Designing a nanobody against a pathogenicity island protein

The target is a pathogenicity island protein, or possibly one domain of it: MKVAEKPSIDKRAERIGLITGISDEIYFCSISRISTVYLERLNKYEWMAWRETYLPNSDKLKSHRLIARGGIRYVLSEAKKYIKYVTR

The starting nanobody, numbered sequentially along its chain: QVQLQESGGGLVQAGGSLRLSCAASGSVFRIFGTDWDRQAPGKQRELVATIGSLDYTDYADSVKGRFTISRDNAKNTVYLQMNSLKPEDTAVYYCNAIIFSRDEGFGRYWGQGTQVTVSS

Computed backbone of the complex, before any changes:
């Protein structure tokens, strides 16, 4: 029997309101009808969180904004702050 | 059903240029992280270039300054511009990408590869 040592990235992302897209690769959540936050692995060590905003009734991108880039711990922390702020 | 297809490979003289395309077809909402890899006979597959969101790009040291990865989101296509080609660039080039499909959600997709041969 294995004792739980540390939560997976899937679990950590879910705790801050993200949905798993592909385990260990990409996570997301909708923060409004036209905006989505993404968290994506860039490489072995770096991740990026950003927001996309779409034109109404469209899949076309209107704008995007960097939330954070860096190690998973830092990016999750910054994404959590951002999501909490924009969904208050 | 989403598919990726590479094109643009071929035979070129050393010092020449080629542009590879990696086109996604099907019910594509958005292309995310996309890699170009290559594999020469008898060698391990190696990452050549990667493109992510917000202008993130990275390259293998052996191709920096000669290769440029770019993306056209309107065409769901990622490009690899290869300049100053050398015989050691000879390989099958593969793309793979994370794609959000309108029908299936997120998935990682691979192309079949395109041969690049650089003659000396």
């Amino acid at each position: 029997m294995k004792v739980a040592e540390k939560p997976s990235i899937d679990k950590r992302a879910e705790r801050i309101g993200l949905i798993t897209g592909i385990s260990d690769e990409i996570y997301f959540c909708s923060i409004s009808r036209i905006s989505t936050v993404y968290l994506e692995r860039l490489n072995k060590y770096e991740w990026m969180a950003w927001r996309e905003t779409y034109l109404p009734n469209s899949d076309k991108l209107k704008s995007h904004r960097l939330i954070a880039r860096g190690g998973i711990r830092y990016v999750l922390s910054e994404a959590k702050k951002y999501i909490k702020y924009v969904t208050r | 059903q989403v598919q990726l297809q590479e094109s643009g490979g071929g035979l070129v003289q050393a010092g020449g240029s080629l542009r590879l395309s990696c086109a996604a077809s099907g019910s594509v909402f958005r292309i995310f992280g996309t890699d170009w890899d290559r594999q020469a006979p008898g060698k391990q597959r190696e990452l050549v270039a990667t493109i992510g969101s917000l202008d993130y790009t990275d390259y293998a040291d052996s191709v920096k300054g000669r290769f440029t990865i770019s993306r056209d989101n309107a065409k769901n296509t990622v490009y690899l511009q290869m300049n100053s080609l050398k015989p050691e660039d000879t390989a099958v080039y593969y793309c793979n990408a994370i794609i959000f499909s309108r029908d299936e959600g997120f998935g990682r997709y691979w192309g079949q590869g395109t041969q690049v041969t650089v003659s000396s």

All structures and binding effects here come from computation, and none has been observed in an experiment.

1. The binder's Phe29, in CDR1, rests against the target's Tyr54 and Asp59. Is there any predicted binding penalty from Phe29Leu? None, and no bonus either. Leucine makes no lasting contact with the target, and the salt bridge from the binder's Arg102 to the target's Asp59 also disappears. These contacts seem to contribute little, and the starting design remains the running best.

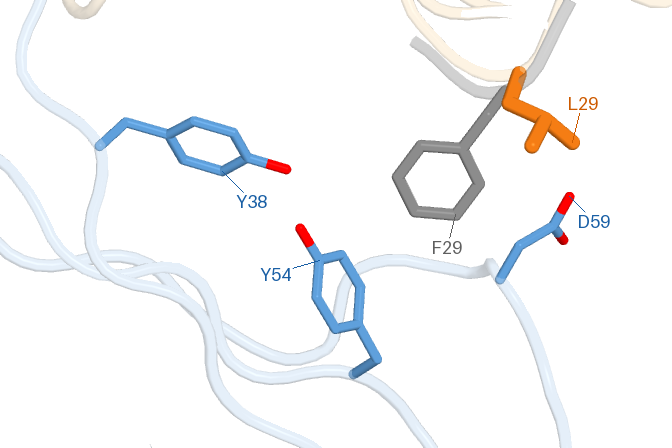
Phe29Leu near the target's Tyr38, Tyr54 and Asp59, with the old side chain in gray, the new one in orange and target residues in blue. Dashes in these pictures mark polar contacts in a single prediction; the text goes by what most predictions agree on, which may be fewer bonds.

2. Phe29Tyr adds a hydroxyl to that same binder ring beside the target's Tyr54 and Asp59. Is this a worse binder than the running best? Yes, it is predicted to bind worse. Tyrosine still touches Asp59 but loses Tyr54. Since leucine loses both at no cost, the extra hydroxyl may be awkward to accommodate, though the contacts do not show why.

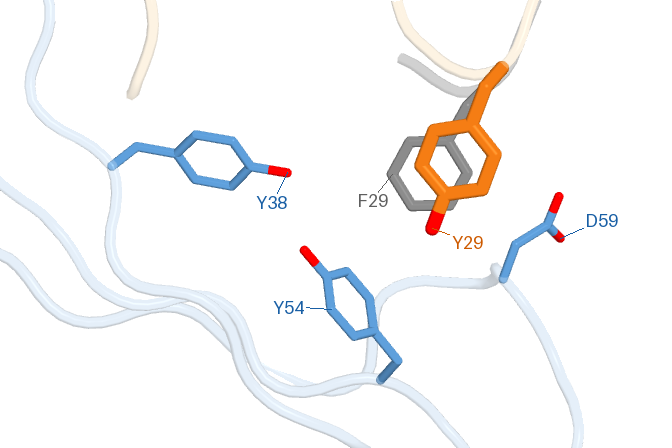
Phe29Tyr beside the target's Tyr38, Tyr54 and Asp59.

3. In CDR2, the binder's Tyr56 lies against the target's Leu42 and Arg69 and hydrogen-bonds to its Asn43. Does Tyr56Ile raise predicted binding? It doesn't; it lowers it sharply. Isoleucine touches Arg69 and picks up the target's Met48, but Leu42 and the hydrogen bond are lost. Tyrosine probably suits this spot because it offers both a broad ring and a polar tip.

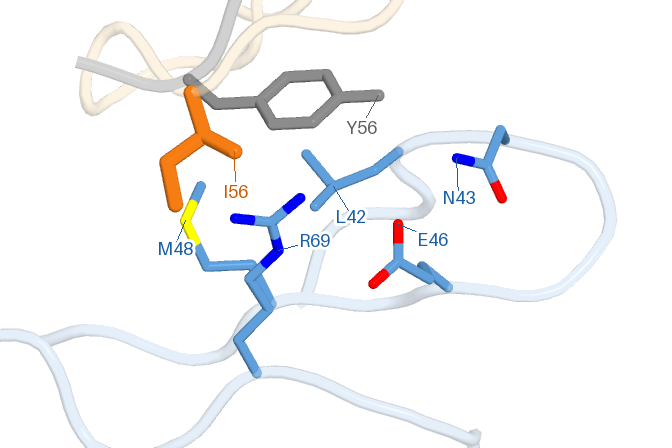
Tyr56Ile among the target's Leu42, Asn43, Met48 and Arg69.

4. The binder's Arg102, in CDR3, forms a salt bridge with the target's Asp59. Does Arg102Ser carry a penalty? None is predicted, and no gain either, so arginine stays. Serine has no stable contact with the target. A salt bridge to a loop residue may be worth little when water can satisfy both charges about as well.

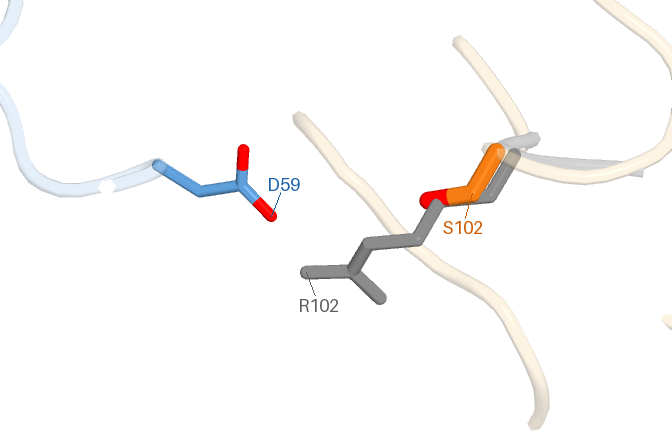
Arg102Ser and the target's Asp59.

5. Phe29Val puts a short, branched side chain where the binder's ring meets the target's Tyr54 and Asp59. Does the binder fall behind the running best? No, its modelled binding is about the same. Valine only grazes Asp59, which again suggests that the ring's contacts are dispensable. The change is not kept.

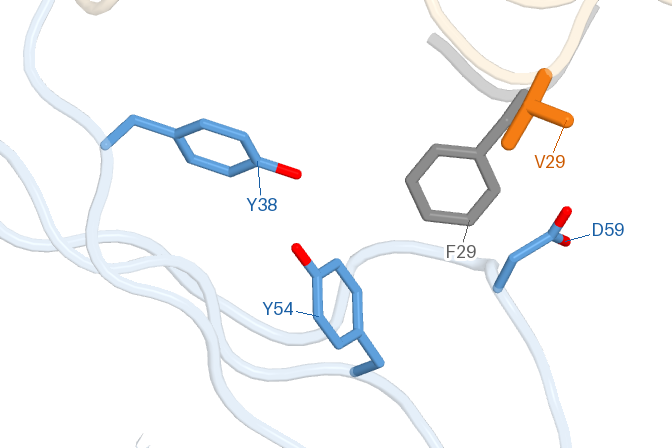
Phe29Val with the target's Tyr38, Tyr54 and Asp59.

6. The binder's Phe32, in CDR1, nestles against the target's Ile26, Tyr38 and Trp50. Can you say whether Phe32His raises binding? It doesn't; predicted binding drops steeply. The binder can no longer be placed reliably on the target, so there are no new contacts to read. A smaller, more polar ring is probably a poor partner for this hydrophobic, aromatic patch.

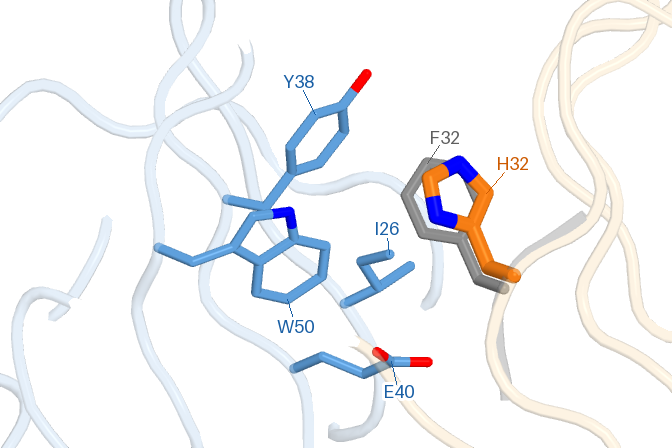
Phe32His shown with the target's Ile26, Tyr38, Glu40 and Trp50.

7. Tyr56Lys places a positive charge where the binder's tyrosine meets the target's Leu42, Asn43 and Arg69. Any penalty in predicted binding? Yes, a large one. Lysine lies along Arg69, bringing like charges together, and a new hydrogen bond from the binder's Asp58 to Asn43 does not compensate. Repulsion may contribute, but uncharged isoleucine also fares badly, so losing the tyrosine is the likely common cause.

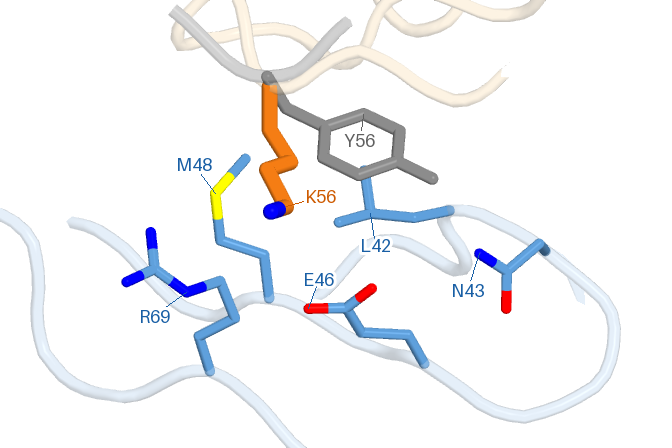
Tyr56Lys near the target's Leu42, Asn43 and Arg69.

8. Phe29Ala leaves only a methyl group in place of the binder's ring at the target's Tyr54 and Asp59. Is the result a worse binder than the running best? No, it is expected to bind about as well. Alanine has no persistent contact with the target. With leucine, valine and alanine all neutral, this position appears to supply little of the grip, and Phe29 stays.

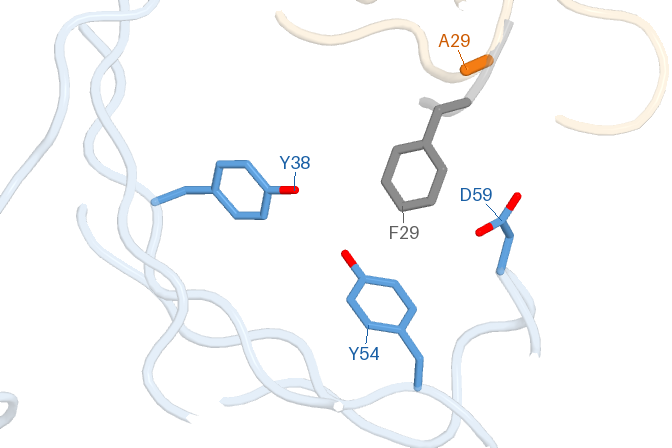
Phe29Ala alongside the target's Tyr38, Tyr54 and Asp59.

9. In CDR3, the binder's Ile98 sits against the target's Ile22 and Glu25. Does Ile98Asn raise computed binding? It doesn't; it lowers it a great deal. Asparagine still touches Ile22 and even hydrogen-bonds to Glu25. An amide must shed water to enter an interface, and the new bond probably cannot repay both that cost and the loss of isoleucine's hydrophobic fit.

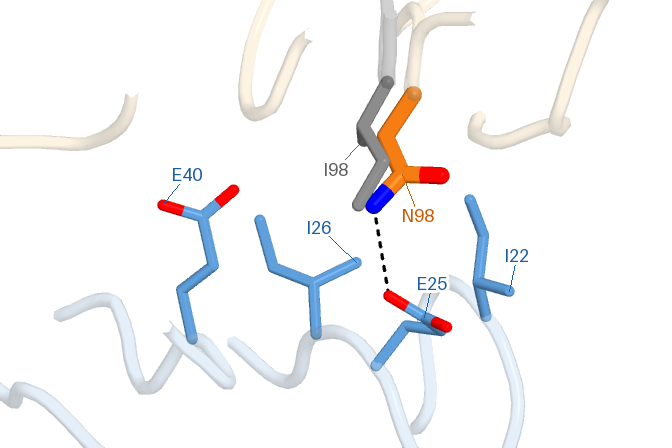
Ile98Asn next to the target's Ile22, Glu25 and Ile26.

10. Phe32Trp enlarges the binder ring that meets the target's Ile26, Tyr38 and Trp50. Is there a binding penalty? Yes, the predicted penalty is heavy, and no trustworthy arrangement of the complex emerges. Taken with histidine, this suggests that being aromatic is not enough, and that the site is particular about size and polarity.

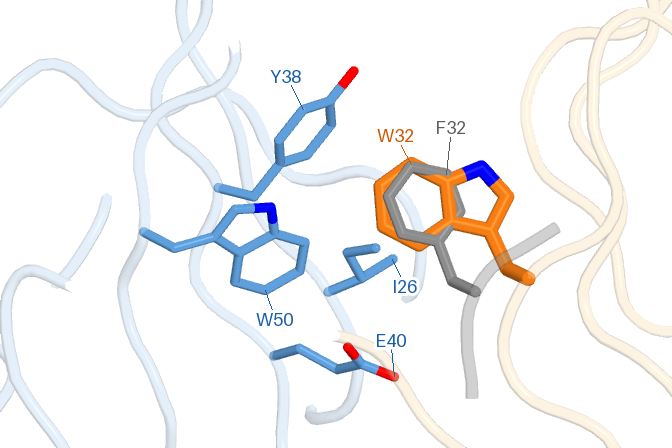
Phe32Trp with the target's Ile26, Tyr38, Glu40 and Trp50.

11. The binder's Leu54, in CDR2, contacts the target's Met48, Trp50, His64 and Leu66. Is the binder worse after Leu54Thr than the running best is? No, predicted binding is about the same, and the change is set aside. Threonine keeps Met48 and Trp50 but falls short of His64 and Leu66. Leucine may be gaining little from those farther contacts.

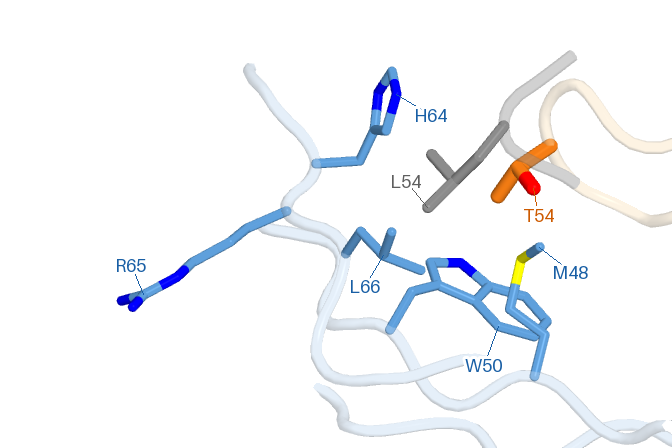
Leu54Thr among the target's Met48, Trp50, His64 and Leu66.

12. Leu54Met offers a longer, unbranched binder side chain to the same target residues, Met48, Trp50, His64 and Leu66. Does it raise predicted binding? It does, and this design becomes the running best. Methionine keeps all of leucine's partners and also reaches the target's Arg65. Its flexibility probably lets it settle along this strand more closely than leucine or threonine can.

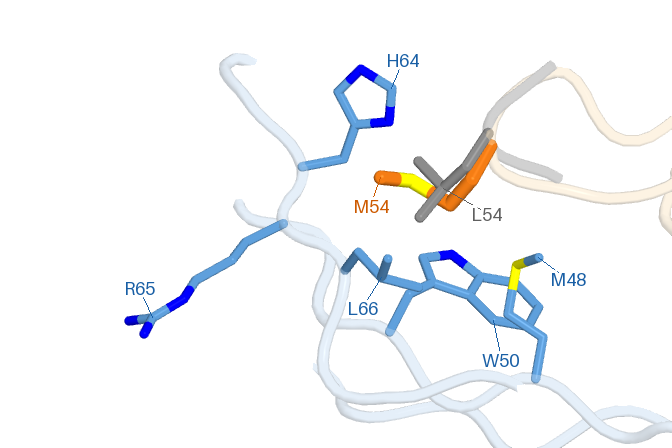
Leu54Met against the target's Met48, Trp50, His64, Arg65 and Leu66.

13. The binder's Phe106, in CDR3, covers the target's Gly21, Ile22, Ile26, Phe28 and Tyr38. Any cost from Phe106Ser? Yes, a severe one in modelled binding. Serine makes only a hydrogen bond to the backbone of Gly21, while the binder's Phe100 comes into contact with Ile26 and Phe28. Neither appears to replace a ring seated across this largely hydrophobic surface.

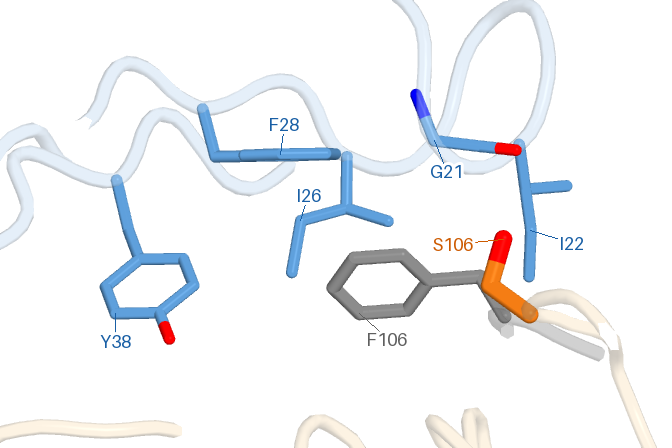
Phe106Ser with the target's Gly21, Ile22, Ile26, Phe28 and Tyr38.

14. In the running best, the binder's Phe100, also in CDR3, has no regular contact with the target. Does Phe100Leu make a worse binder? No, it is predicted to bind better, and the change is carried forward with Met54. Leucine just brushes the target's Tyr38, which hardly explains the gain. Removing the bulky ring may help the loop settle, but that is a guess.

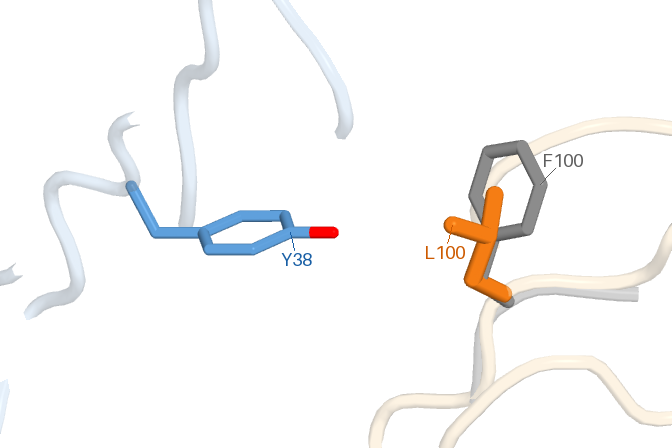
Phe100Leu and the target's Tyr38.

15. The binder's Ser53, in CDR2, touches the target's Trp50 and, in the running best, hydrogen-bonds to its Glu40. Can you say whether Ser53Gly raises binding? In the prediction it does, and Gly53 joins Met54 and Leu100 in the running best. The Trp50 contact goes, and the hydrogen bond to Glu40 comes from glycine's backbone. Having no side chain may let the loop approach the target more comfortably.

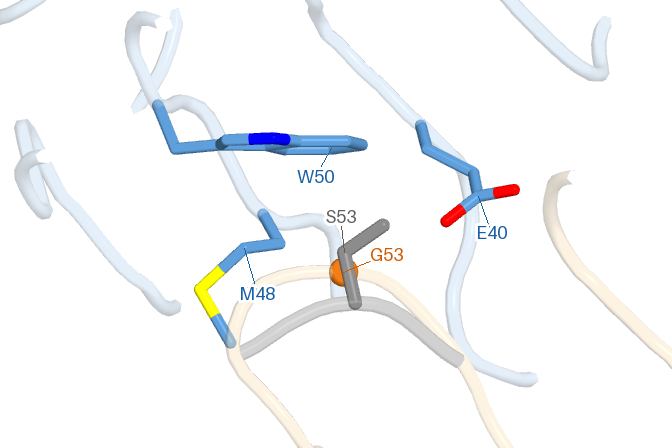
Ser53Gly near the target's Glu40, Met48 and Trp50.

16. The binder's Phe32 still lies against the target's Ile26, Tyr38 and Trp50. Is there any penalty from Phe32Trp in this updated design? Yes, predicted binding is again far weaker. This time tryptophan is placed against the same partners, but the backbone hydrogen bond from the binder's Gly33 to the target's Glu40 is lost. The larger ring probably fits only by displacing the neighbouring backbone.

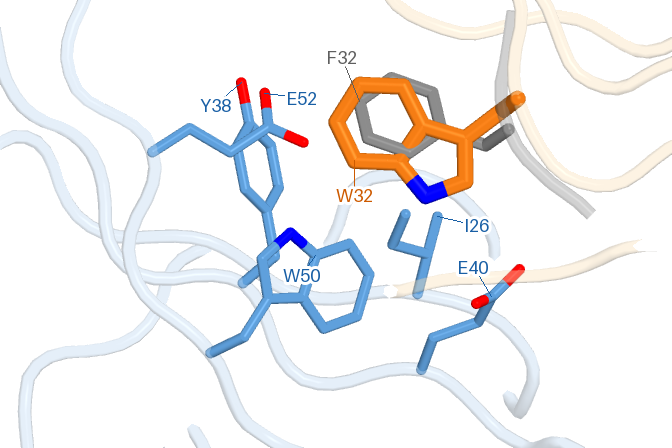
Phe32Trp among the target's Ile26, Tyr38, Glu40, Trp50 and Glu52.

17. Leu100Glu brings a negative charge to the binder position that skims the target's Tyr38. Is this a worse binder than the running best? No, computed binding is about level, so leucine stays. Glutamate hydrogen-bonds to Tyr38 without any net benefit. Since such different side chains do equally well, the gain in round 14 may owe more to removing phenylalanine than to adding leucine.

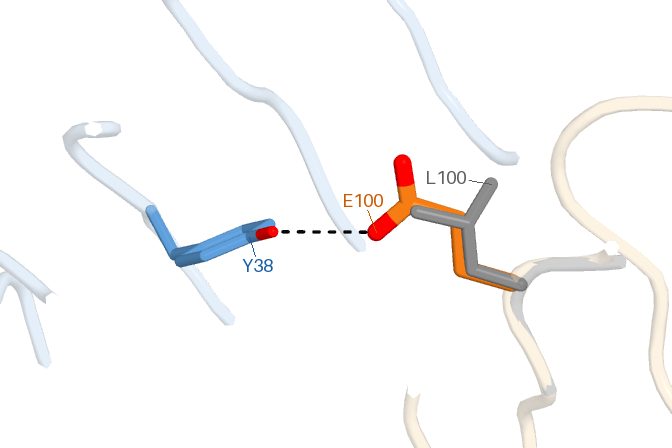
Leu100Glu beside the target's Tyr38.

18. The binder's Gly53 hydrogen-bonds through its backbone to the target's Glu40. Does Gly53Glu raise predicted binding? It doesn't; it lowers it greatly. Glutamate touches the target's Trp50, but the backbone bond is gone and the new negative charge sits near the target's Glu52. Crowding and repulsion probably both count, at a position where glycine outperforms even small, neutral serine.

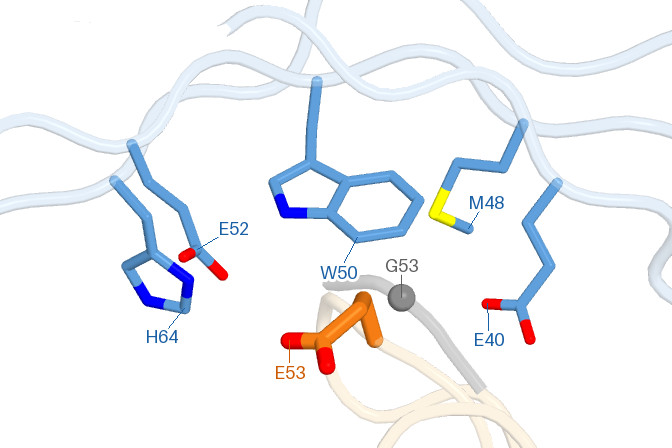
Gly53Glu with the target's Glu40, Trp50 and Glu52.

19. In the running best, the binder's Ile98 rests on the target's Ile22 and Ile26. Any binding penalty from Ile98Trp? Yes, a large one is predicted, and the complex has no dependable modelled arrangement. Tryptophan may simply be too big. Together with asparagine, it suggests that this position needs a side chain that is both nonpolar and compact.

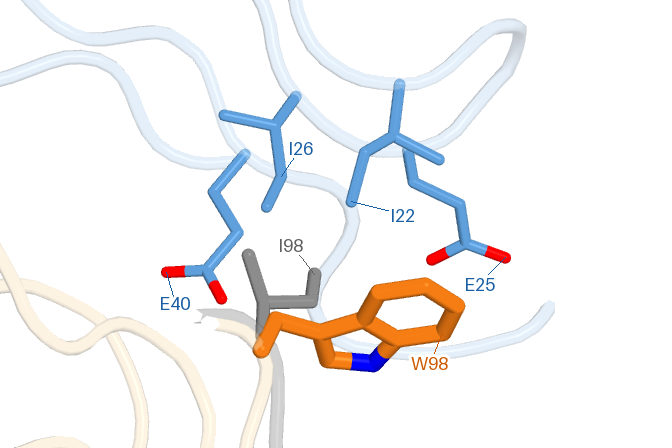
Ile98Trp shown with the target's Ile22, Glu25 and Ile26.

The best design overall is the one from round 15, carrying Ser53Gly, Leu54Met and Phe100Leu. It is predicted to bind far better than the starting nanobody, and its interface is modelled with confidence.

Its sequence is: QVQLQESGGGLVQAGGSLRLSCAASGSVFRIFGTDWDRQAPGKQRELVATIGGMDYTDYADSVKGRFTISRDNAKNTVYLQMNSLKPEDTAVYYCNAIILSRDEGFGRYWGQGTQVTVSS

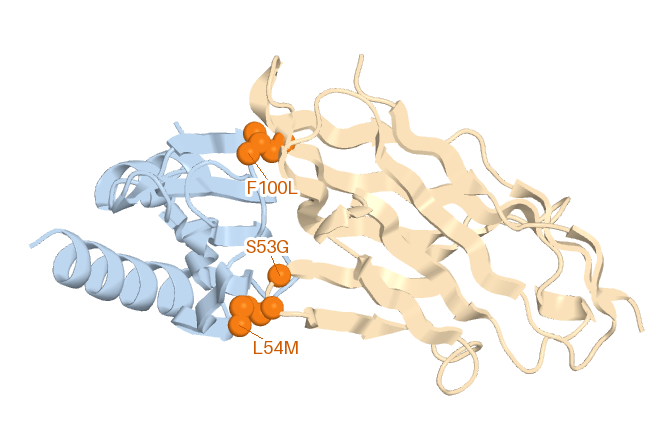
The whole final complex, with the target in pale blue, the binder in pale orange and the side chains that differ from the start as orange spheres.

So what does this target want from a binder? The predictions favor well-fitted nonpolar side chains on its strands. The binder's Phe32 meets the target's Ile26, Tyr38 and Trp50, its Phe106 covers the patch around the target's Ile22, Ile26 and Phe28, and its compact Ile98 rests on Ile22 and Ile26. The binder's Tyr56 adds a ring and a hydrogen bond at the target's Leu42, Asn43 and Arg69. Every replacement tried at these positions carries a large predicted cost.

In CDR2 they also favor a flexible methionine at binder position 54, reaching from the target's Met48 and Trp50 to its His64, Arg65 and Leu66. Beside it they favor glycine at 53, whose backbone joins that of the binder's Gly33 in hydrogen-bonding to the target's Glu40. Binder position 100 does better with leucine than with phenylalanine, and glutamate serves about as well as leucine. Positions 29 and 102 appear to carry little. Salt bridges from the binder's Arg30 and Arg108 to the target's Glu52 and Glu25, respectively, persist, but their worth is untested.

The predictions argue against tryptophan at binder positions 32 and 98, polar replacements at 32, 98 and 106, and tyrosine at 29. They also disfavor a positive charge beside the target's Arg69 or a negative one beside its Glu52, and they give no support to trading a good hydrophobic fit for a new hydrogen bond.